Biochemist: What surface does this binder cover, and what are the sequences?

The target, ribosomal silencing factor RsfS from Pseudomonadota: MTSEQLKDFVVKLLDEKKATNIHVIDVRGKSALTDFMVIASGTSSRQVSSLAEILQTSLHKEKIRALSLEGRSEGEWVLMDLNDVIVHLFKPEIRDHYNLETLWAEGEKSISAQRGLPSTLTP

The starting binder, a 71-residue minibinder: PDFANMSPEEMRRMVDEIEKAVEKIEDPEIQRIMRRLIEMVRYWMERGEEGKLAVAVLAEALYIYYKQVFQ

Co-folded model of the target and the binder:
Amino acid sequence: MTSEQLKDFVVKLLDEKKATNIHVIDVRGKSALTDFMVIASGTSSRQVSSLAEILQTSLHKEKIRALSLEGRSEGEWVLMDLNDVIVHLFKPEIRDHYNLETLWAEGEKSISAQRGLPSTLTP
Amino acid sequence: PDFANMSPEEMRRMVDEIEKAVEKIEDPEIQRIMRRLIEMVRYWMERGEEGKLAVAVLAEALYIYYKQVFQ
């Protein structure tokens, strides 16, 4: 499975399982950790943990095993490292706190864009 | 830097070095953003193995901003 196919598989599964606000960030050329970040919300810690388990089980059937999984027991910020994709599953308020989407969106501009870096990353 | 495999000691040294530079930033908005990222990295560093991926993601973001501001 290519990195793009893996990203699409994850997005489709999260959508089918009623994750909300699914967002994909292409970090090729920006991050050394992965090719894509897939960020999605669950309505509760229980749903976040359940989404993580479902995703892990479905990927296992495709012979894909996560390199690591963090935060499933808490269900506040789950991180799943699939090498080519890092999946982030959040409770909505925790997602707003970290605001990861903004971190990579502002890194594309010239020096002048540095003054305009995500001012919305306030706590 | 290899954020996924960086030792805790290397990470701490990098974060400390970046923090020293951040304290000299003239733009208070950029300074506030970077200080907040530093706090998040340190919080997750205290979680040990259960925070290893969180640290890698946040520290990479911090380093990227650092390079954009100072290079």

Structural biologist: It covers a largely hydrophobic face of the target, formed by strands bearing Glu70, Trp77, Leu79 and His88, a helical stretch from His97 to Trp104, and a loop around Ser31. The binder meets it with its second and third helices. Every structure and effect here is computed, and none is confirmed by experiment. Each mutant is built from, and compared with, the best binder so far, the incumbent.

Biochemist: What happens with leucine in place of Ala54 and tyrosine in place of Ala61, in the binder's third helix?

Structural biologist: The pair is expected to hurt badly. Tyr61 trades alanine's contact with target Leu103 for packing against Met37, Leu100 and Trp104 and a hydrogen bond to His88. Leu54 still rests on target Trp77 and Leu79, but the binder shifts, losing backbone hydrogen bonds from positions 52 and 54 to target Glu70. The combined bulk may displace the helix.

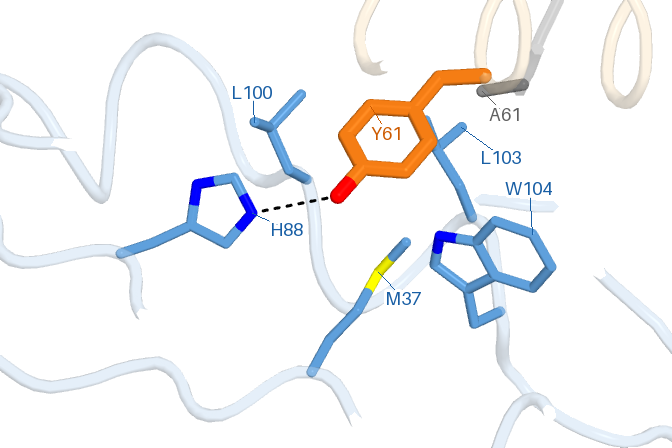
Tyrosine in place of Ala61 near target His88, Leu100 and Trp104, with the old side chain gray, the new one orange and target residues blue. Only one of the repeated predictions is pictured each time, with dashes for its possible hydrogen bonds; the text goes by what most predictions agree on, which may be fewer bonds.

Biochemist: And asparagine in place of Gln68, further along that helix?

Structural biologist: The predicted effect is neutral. Either amide only grazes the target near Gly107, so shortening it probably matters little, although binder Ala61 and Tyr65 slip off target Leu103.

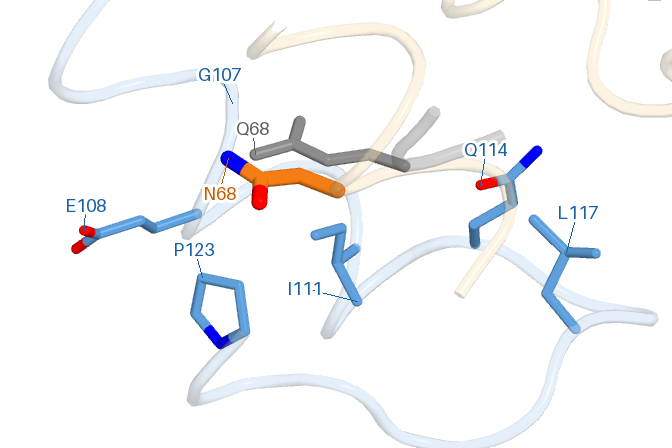
Asparagine in place of Gln68, with target Gly107 and Glu108.

Biochemist: What about leucine in place of Arg32, in the second helix, with methionine in place of Leu53, in the third?

Structural biologist: That is expected to hurt. Position 32 has no lasting target contact either way. Leu53 packs against target Glu70, Leu79 and Asp81, whereas methionine keeps the backbone bond to Glu70 but packs only against Asp81, and the binder moves. Branched leucine may fill this spot better, though the mutations aren't tested apart.

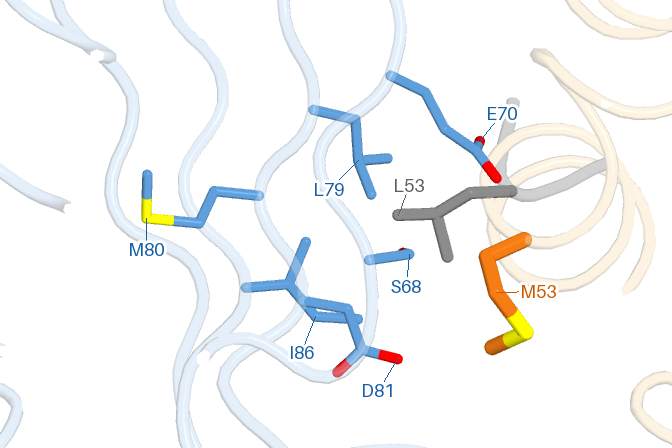
Methionine in place of Leu53, with target Glu70, Leu79 and Asp81.

Biochemist: How does arginine in place of Glu50, early in the third helix, fare?

Structural biologist: The predicted effect is strongly negative. Glu50 only brushes target Glu70, and arginine merely skims Glu70, Ser73 and Glu74, forming no salt bridge despite the opposite charge. The binder shifts and its Val57 leaves target Met37, but the contacts don't explain so large a loss.

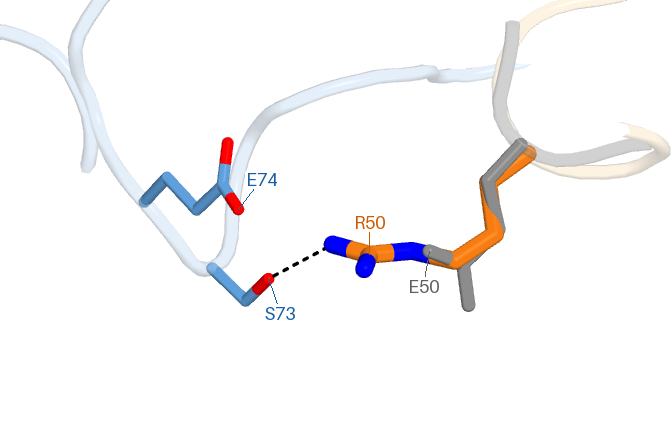
Arginine in place of Glu50, with target Ser73 and Glu74.

Biochemist: And histidine in place of Arg36, in the second helix?

Structural biologist: No real change is expected. Arginine's hydrogen bond to target His97 gives way to glancing contact, and binder Met40 also loses touch with His97. That bond appears dispensable.

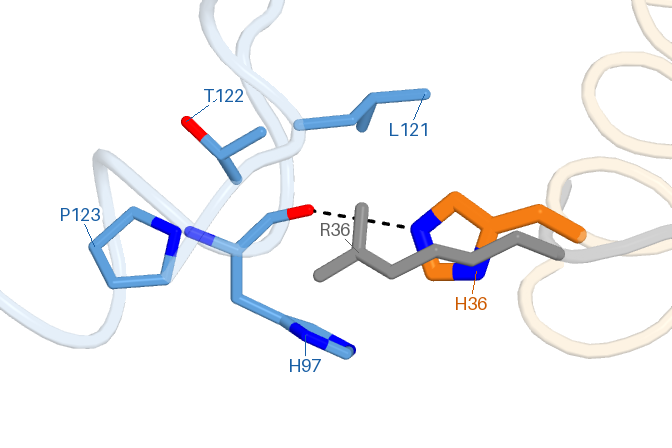
Histidine in place of Arg36, with target His97 and Leu121.

Biochemist: In the third helix, what of tyrosine in place of Val57 with valine in place of Glu60?

Structural biologist: Together they are expected to hurt severely. Glu60 hydrogen-bonds to target Ser31 and the backbone of Ala32, while valine has no polar group and keeps only the packing against Leu33. Tyr57 leaves target Met37 and His88 for Ile86, and the binder shifts. Either the lost bonds or the added bulk could be responsible.

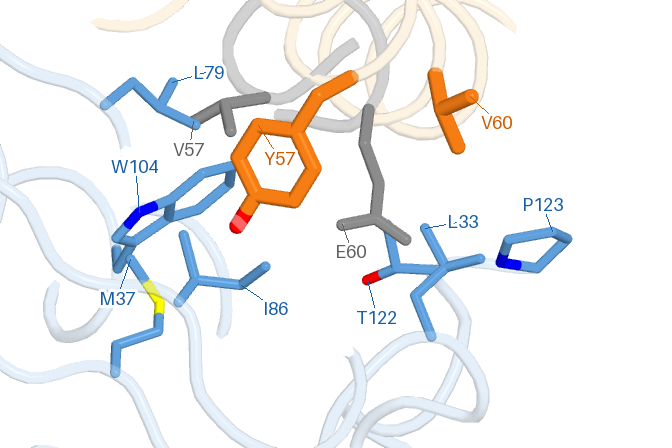
Tyrosine in place of Val57 and valine in place of Glu60, with target Leu33, Met37 and Ile86.

Biochemist: What does aspartate in place of Gly51, early in the same helix, do?

Structural biologist: Its predicted effect is negative. Glycine scarcely meets target Glu70, but aspartate puts a second negative charge beside it, so repulsion is the likely cause.

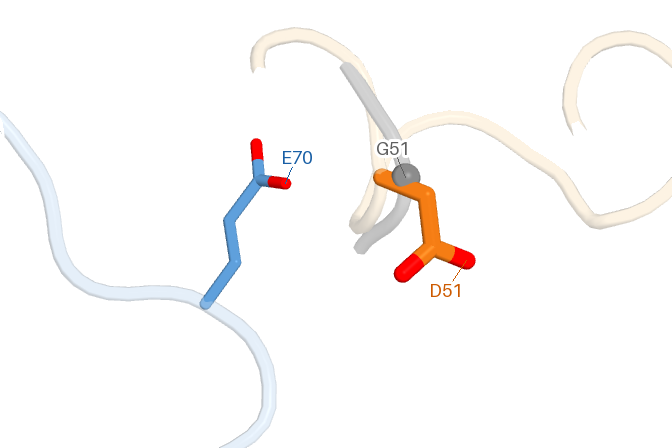
Aspartate in place of Gly51, with target Glu70.

Biochemist: And lysine in place of Glu60 with histidine in place of Ala61?

Structural biologist: The predicted effect is about neutral. Lys60 loses the hydrogen bonds to the target loop but still lies against Leu33, and His61 exchanges target Leu103 for Leu33 and Trp104. The binder repositions, gaining a salt bridge from its Arg32 to target Glu106. New contacts may offset the losses, and the incumbent stays.

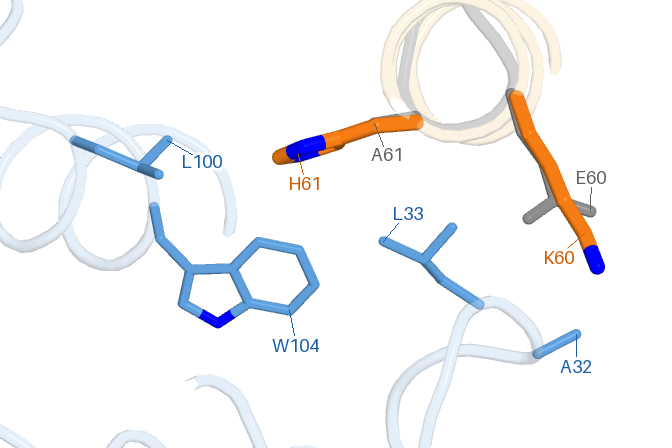
Lysine in place of Glu60 and histidine in place of Ala61 near target Leu33 and Trp104, with the old binder overlaid on the new pose.

Biochemist: What about asparagine in place of Met40, in the second helix?

Structural biologist: This one is expected to help. Methionine simply packs against target His97 and Tyr98, while asparagine keeps the Tyr98 contact and hydrogen-bonds to His97. A short amide seems to suit this partly polar spot, even though the binder shifts and gives up some packing against target Met37 and Leu103. The Asn40 mutant becomes the incumbent.

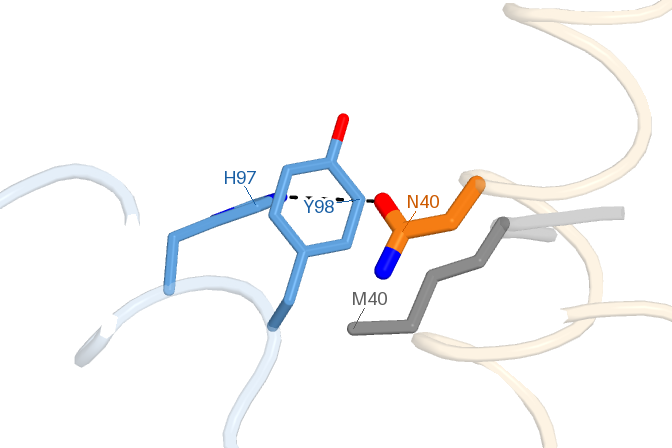
Asparagine in place of Met40, with target His97 and Tyr98.

Biochemist: From there, what happens with phenylalanine in place of both Trp44, in the second helix, and Glu49, in the third?

Structural biologist: The predicted effect is negative and large. Phe44 still packs against target Trp77 and Tyr98, but without the indole NH it cannot keep the hydrogen bond to Tyr98. Position 49 loses its faint contact with target Glu70. The missing bond is a plausible cause, but Phe49 may contribute.

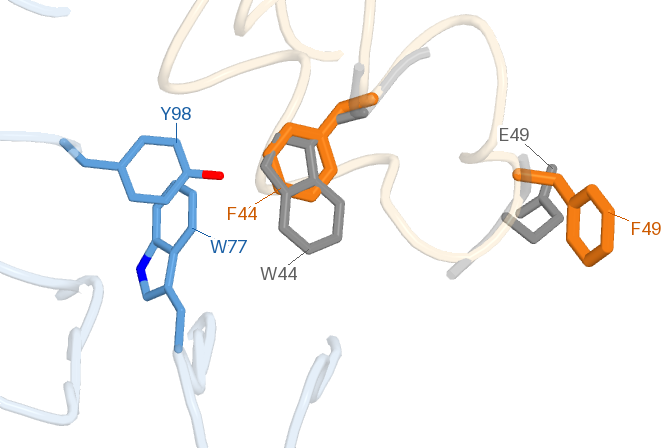
Phenylalanine in place of Trp44 and Glu49, with target Trp77 and Tyr98.

Biochemist: And glutamine in place of both Leu37, in the second helix, and Glu60?

Structural biologist: They are expected to hurt. Gln37 still touches target Leu103, now setting a polar group against a hydrophobic one. Gln60 keeps the bond to target Ser31 and adds packing against Trp104, but loses the bond to the Ala32 backbone. Either mutation could account for the decline.

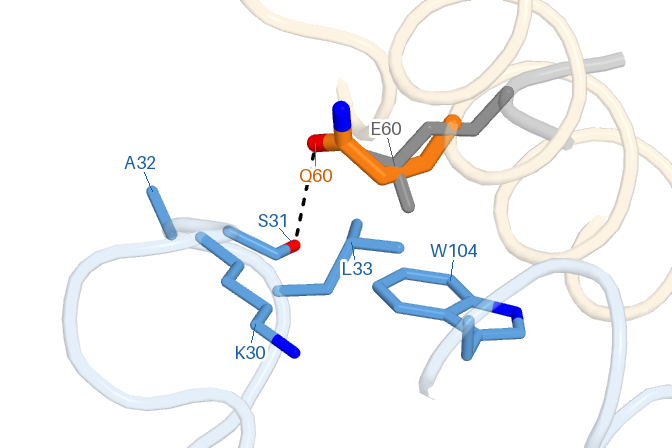
Glutamine in place of Glu60, with target Ser31, Ala32, Leu33 and Trp104.

Biochemist: How about arginine in place of Ile33, in the second helix?

Structural biologist: The predicted effect is negative. Isoleucine lightly touches target Leu103, whereas arginine forms a salt bridge with Glu106 and the binder shifts. An ion pair pays a price for shedding water, and this one may not make up for the changed fit.

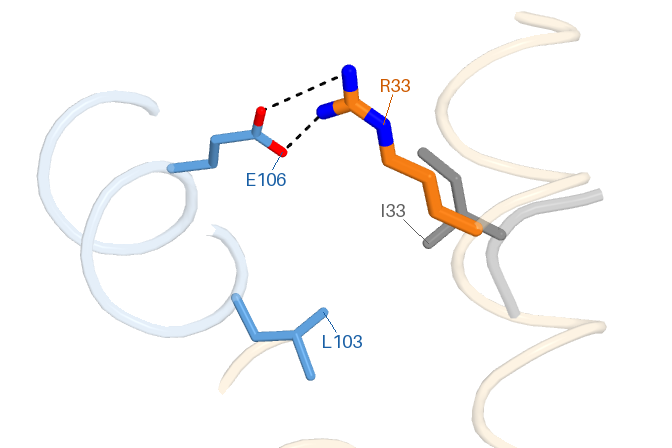
Arginine in place of Ile33, with target Leu103 and Glu106.

Biochemist: And arginine in place of Lys52, in the third helix?

Structural biologist: It is expected to make little difference. Both residues hydrogen-bond to target Glu70 through the backbone, which a swap between positive side chains leaves intact.

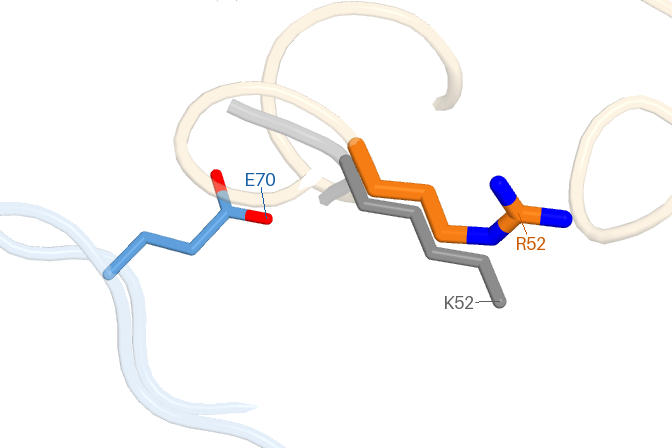
Arginine in place of Lys52, with target Glu70.

Biochemist: What comes of leucine in place of Arg36 with valine in place of Glu60?

Structural biologist: This mutant is expected to hurt greatly. The prediction settles on no reliable binding arrangement, so its contacts can't be read. In the incumbent, Arg36 only grazes target His97 while Glu60 bonds to the Ser31 loop, which makes valine the likelier cause, though that is unproven.

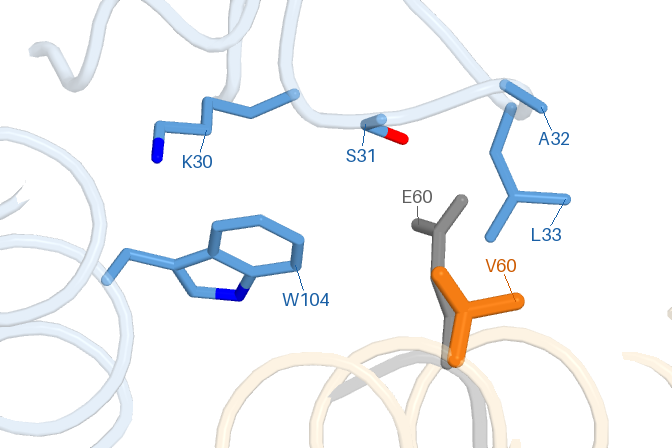
Valine in place of Glu60, overlaid on the incumbent's pose, with target Ser31, Ala32 and Leu33.

Biochemist: And lysine in place of Arg36 with leucine in place of Glu50?

Structural biologist: The predicted effect is sharply negative. Lysine brushes target His97 much as arginine does, and Leu50 loses a marginal contact with Glu70. Yet the binder shifts, breaking the hydrogen bonds from its Asn40 to His97 and its Trp44 to Tyr98. Since histidine is tolerated at 36 and arginine alone is costly at 50, I suspect position 50, for reasons the contacts don't reveal.

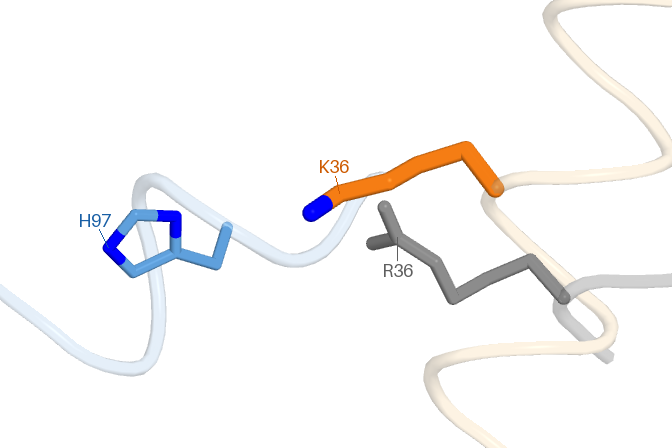
Lysine in place of Arg36, with target His97.

Biochemist: What about leucine in place of Trp44 with phenylalanine in place of Glu60?

Structural biologist: That is expected to hurt heavily, and the binder has no dependable modelled position. Neither new side chain can form the hydrogen bonds that Trp44 makes to target Tyr98 and Glu60 makes to the Ser31 loop. Losing both attachments may be too much.

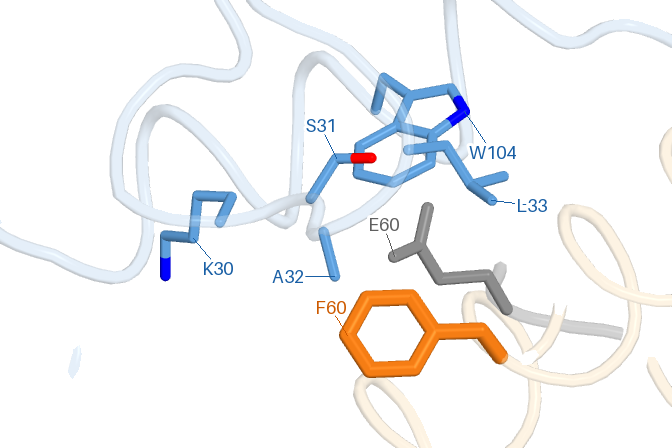
Phenylalanine in place of Glu60, overlaid on the incumbent's pose, with target Ser31, Ala32 and Leu33.

Biochemist: And alanine in place of Leu37 with phenylalanine in place of Ile64, in the third helix?

Structural biologist: The predicted effect is positive. Ala37 still touches target Leu103, and Phe64 keeps isoleucine's contact with Trp104 while also reaching Lys30. The binder shifts, so its Ala61 and Tyr65 regain Leu103, though its Ala54 leaves Leu79. The smaller residue may let the helices settle while the ring covers more surface, but neither can be credited alone. This mutant is the new incumbent.

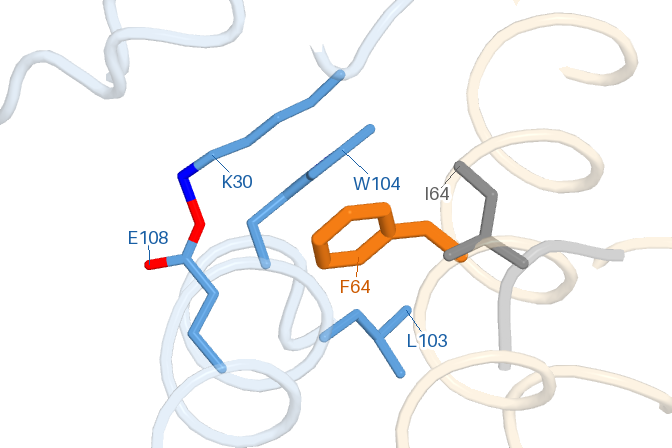
Phenylalanine in place of Ile64, with target Lys30, Leu103 and Trp104.

Biochemist: What happens with tyrosine in place of Ala54 and phenylalanine in place of Val57?

Structural biologist: The expected effect is roughly nil. Tyr54 extends alanine's packing on target Trp77 to Glu70 and Leu79, and bonds to the Trp77 backbone. Phe57 exchanges target His88 and Leu100 for Leu33, Leu79 and Ile86. However, binder positions 52 to 54 lose their backbone bonds to Glu70, so gains and losses seem to cancel. The incumbent stays.

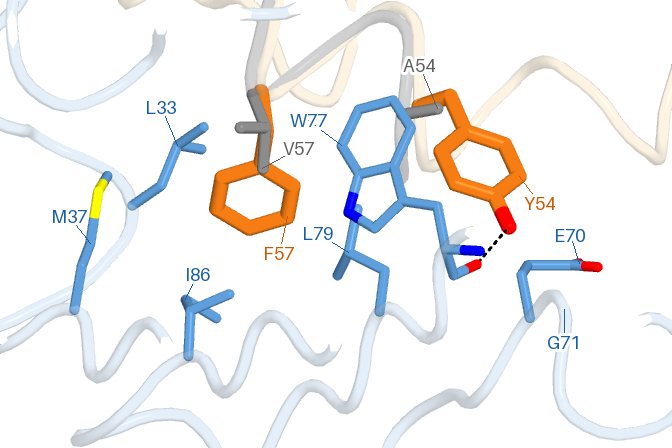
Tyrosine in place of Ala54 and phenylalanine in place of Val57, with target Leu33, Glu70, Trp77, Leu79 and Ile86.

Biochemist: And leucine in place of the binder's Ile33?

Structural biologist: The predicted effect is neutral. Isoleucine now packs against target Thr102, and leucine adds Asn99 and Leu103 without evident benefit. Either hydrophobic isomer seems to serve, so isoleucine is kept.

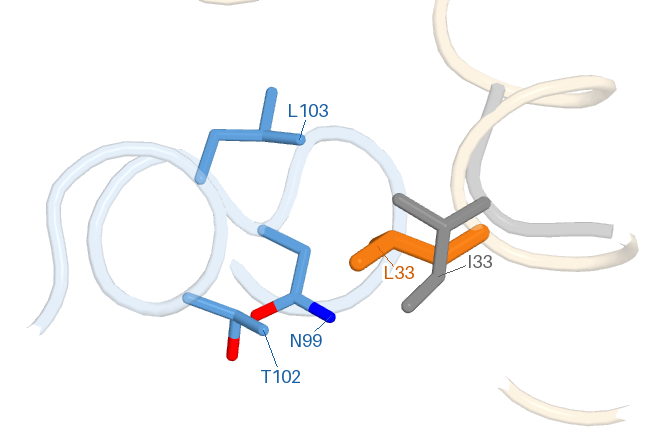
Leucine in place of binder Ile33, with target Asn99, Thr102 and Leu103.

Biochemist: Which design is best overall?

Structural biologist: The one with alanine in place of Leu37, asparagine in place of Met40 and phenylalanine in place of Ile64. It is predicted to be far better than the start, with a confidently modelled interface.

Its sequence: PDFANMSPEEMRRMVDEIEKAVEKIEDPEIQRIMRRAIENVRYWMERGEEGKLAVAVLAEALYFYYKQVFQ

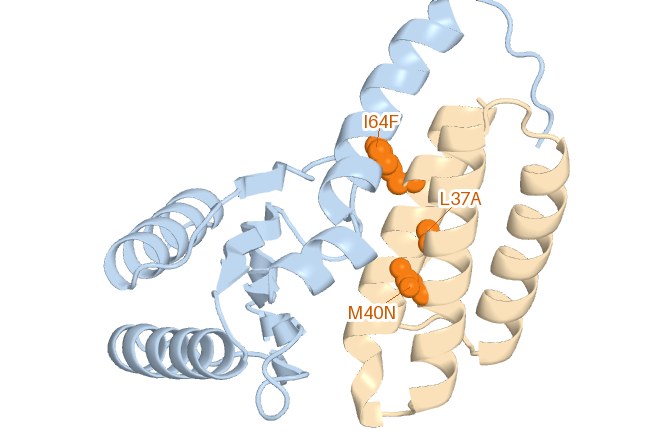
The final complex, with the target pale blue, the binder pale orange and side chains that differ from the start as orange spheres.

Biochemist: So what does this target want from a binder?

Structural biologist: The predictions favor hydrophobic packing edged with hydrogen bonds. On the binder's second helix, that means a short amide at 40 for target His97, and tryptophan at 44 to pack against Trp77 and bond to Tyr98. An aliphatic residue suits 33, and small Ala37 against target Leu103 does well alongside aromatic Phe64 against Lys30 and Trp104.

On the third helix, they favor backbone bonds from positions 52 to 54 to target Glu70, with binder Leu53, Ala54, Val57, Leu58 and Ala61 covering the hydrophobic face and Tyr65 resting on target Leu103. Glutamate at 60 fits the target's Ser31 loop, although lysine is tolerated there together with histidine at 61.

They disfavor aspartate at 51 beside target Glu70, arginine at 33, and replacing Glu50, despite its slight contact. Every mutant that replaces Trp44 or puts a hydrophobic residue at 60 also fares badly, always with a second mutation present. Larger residues at 54, 57 and 61 at best break even in the pairs tried, so extra contacts alone are no reason to expect tighter binding.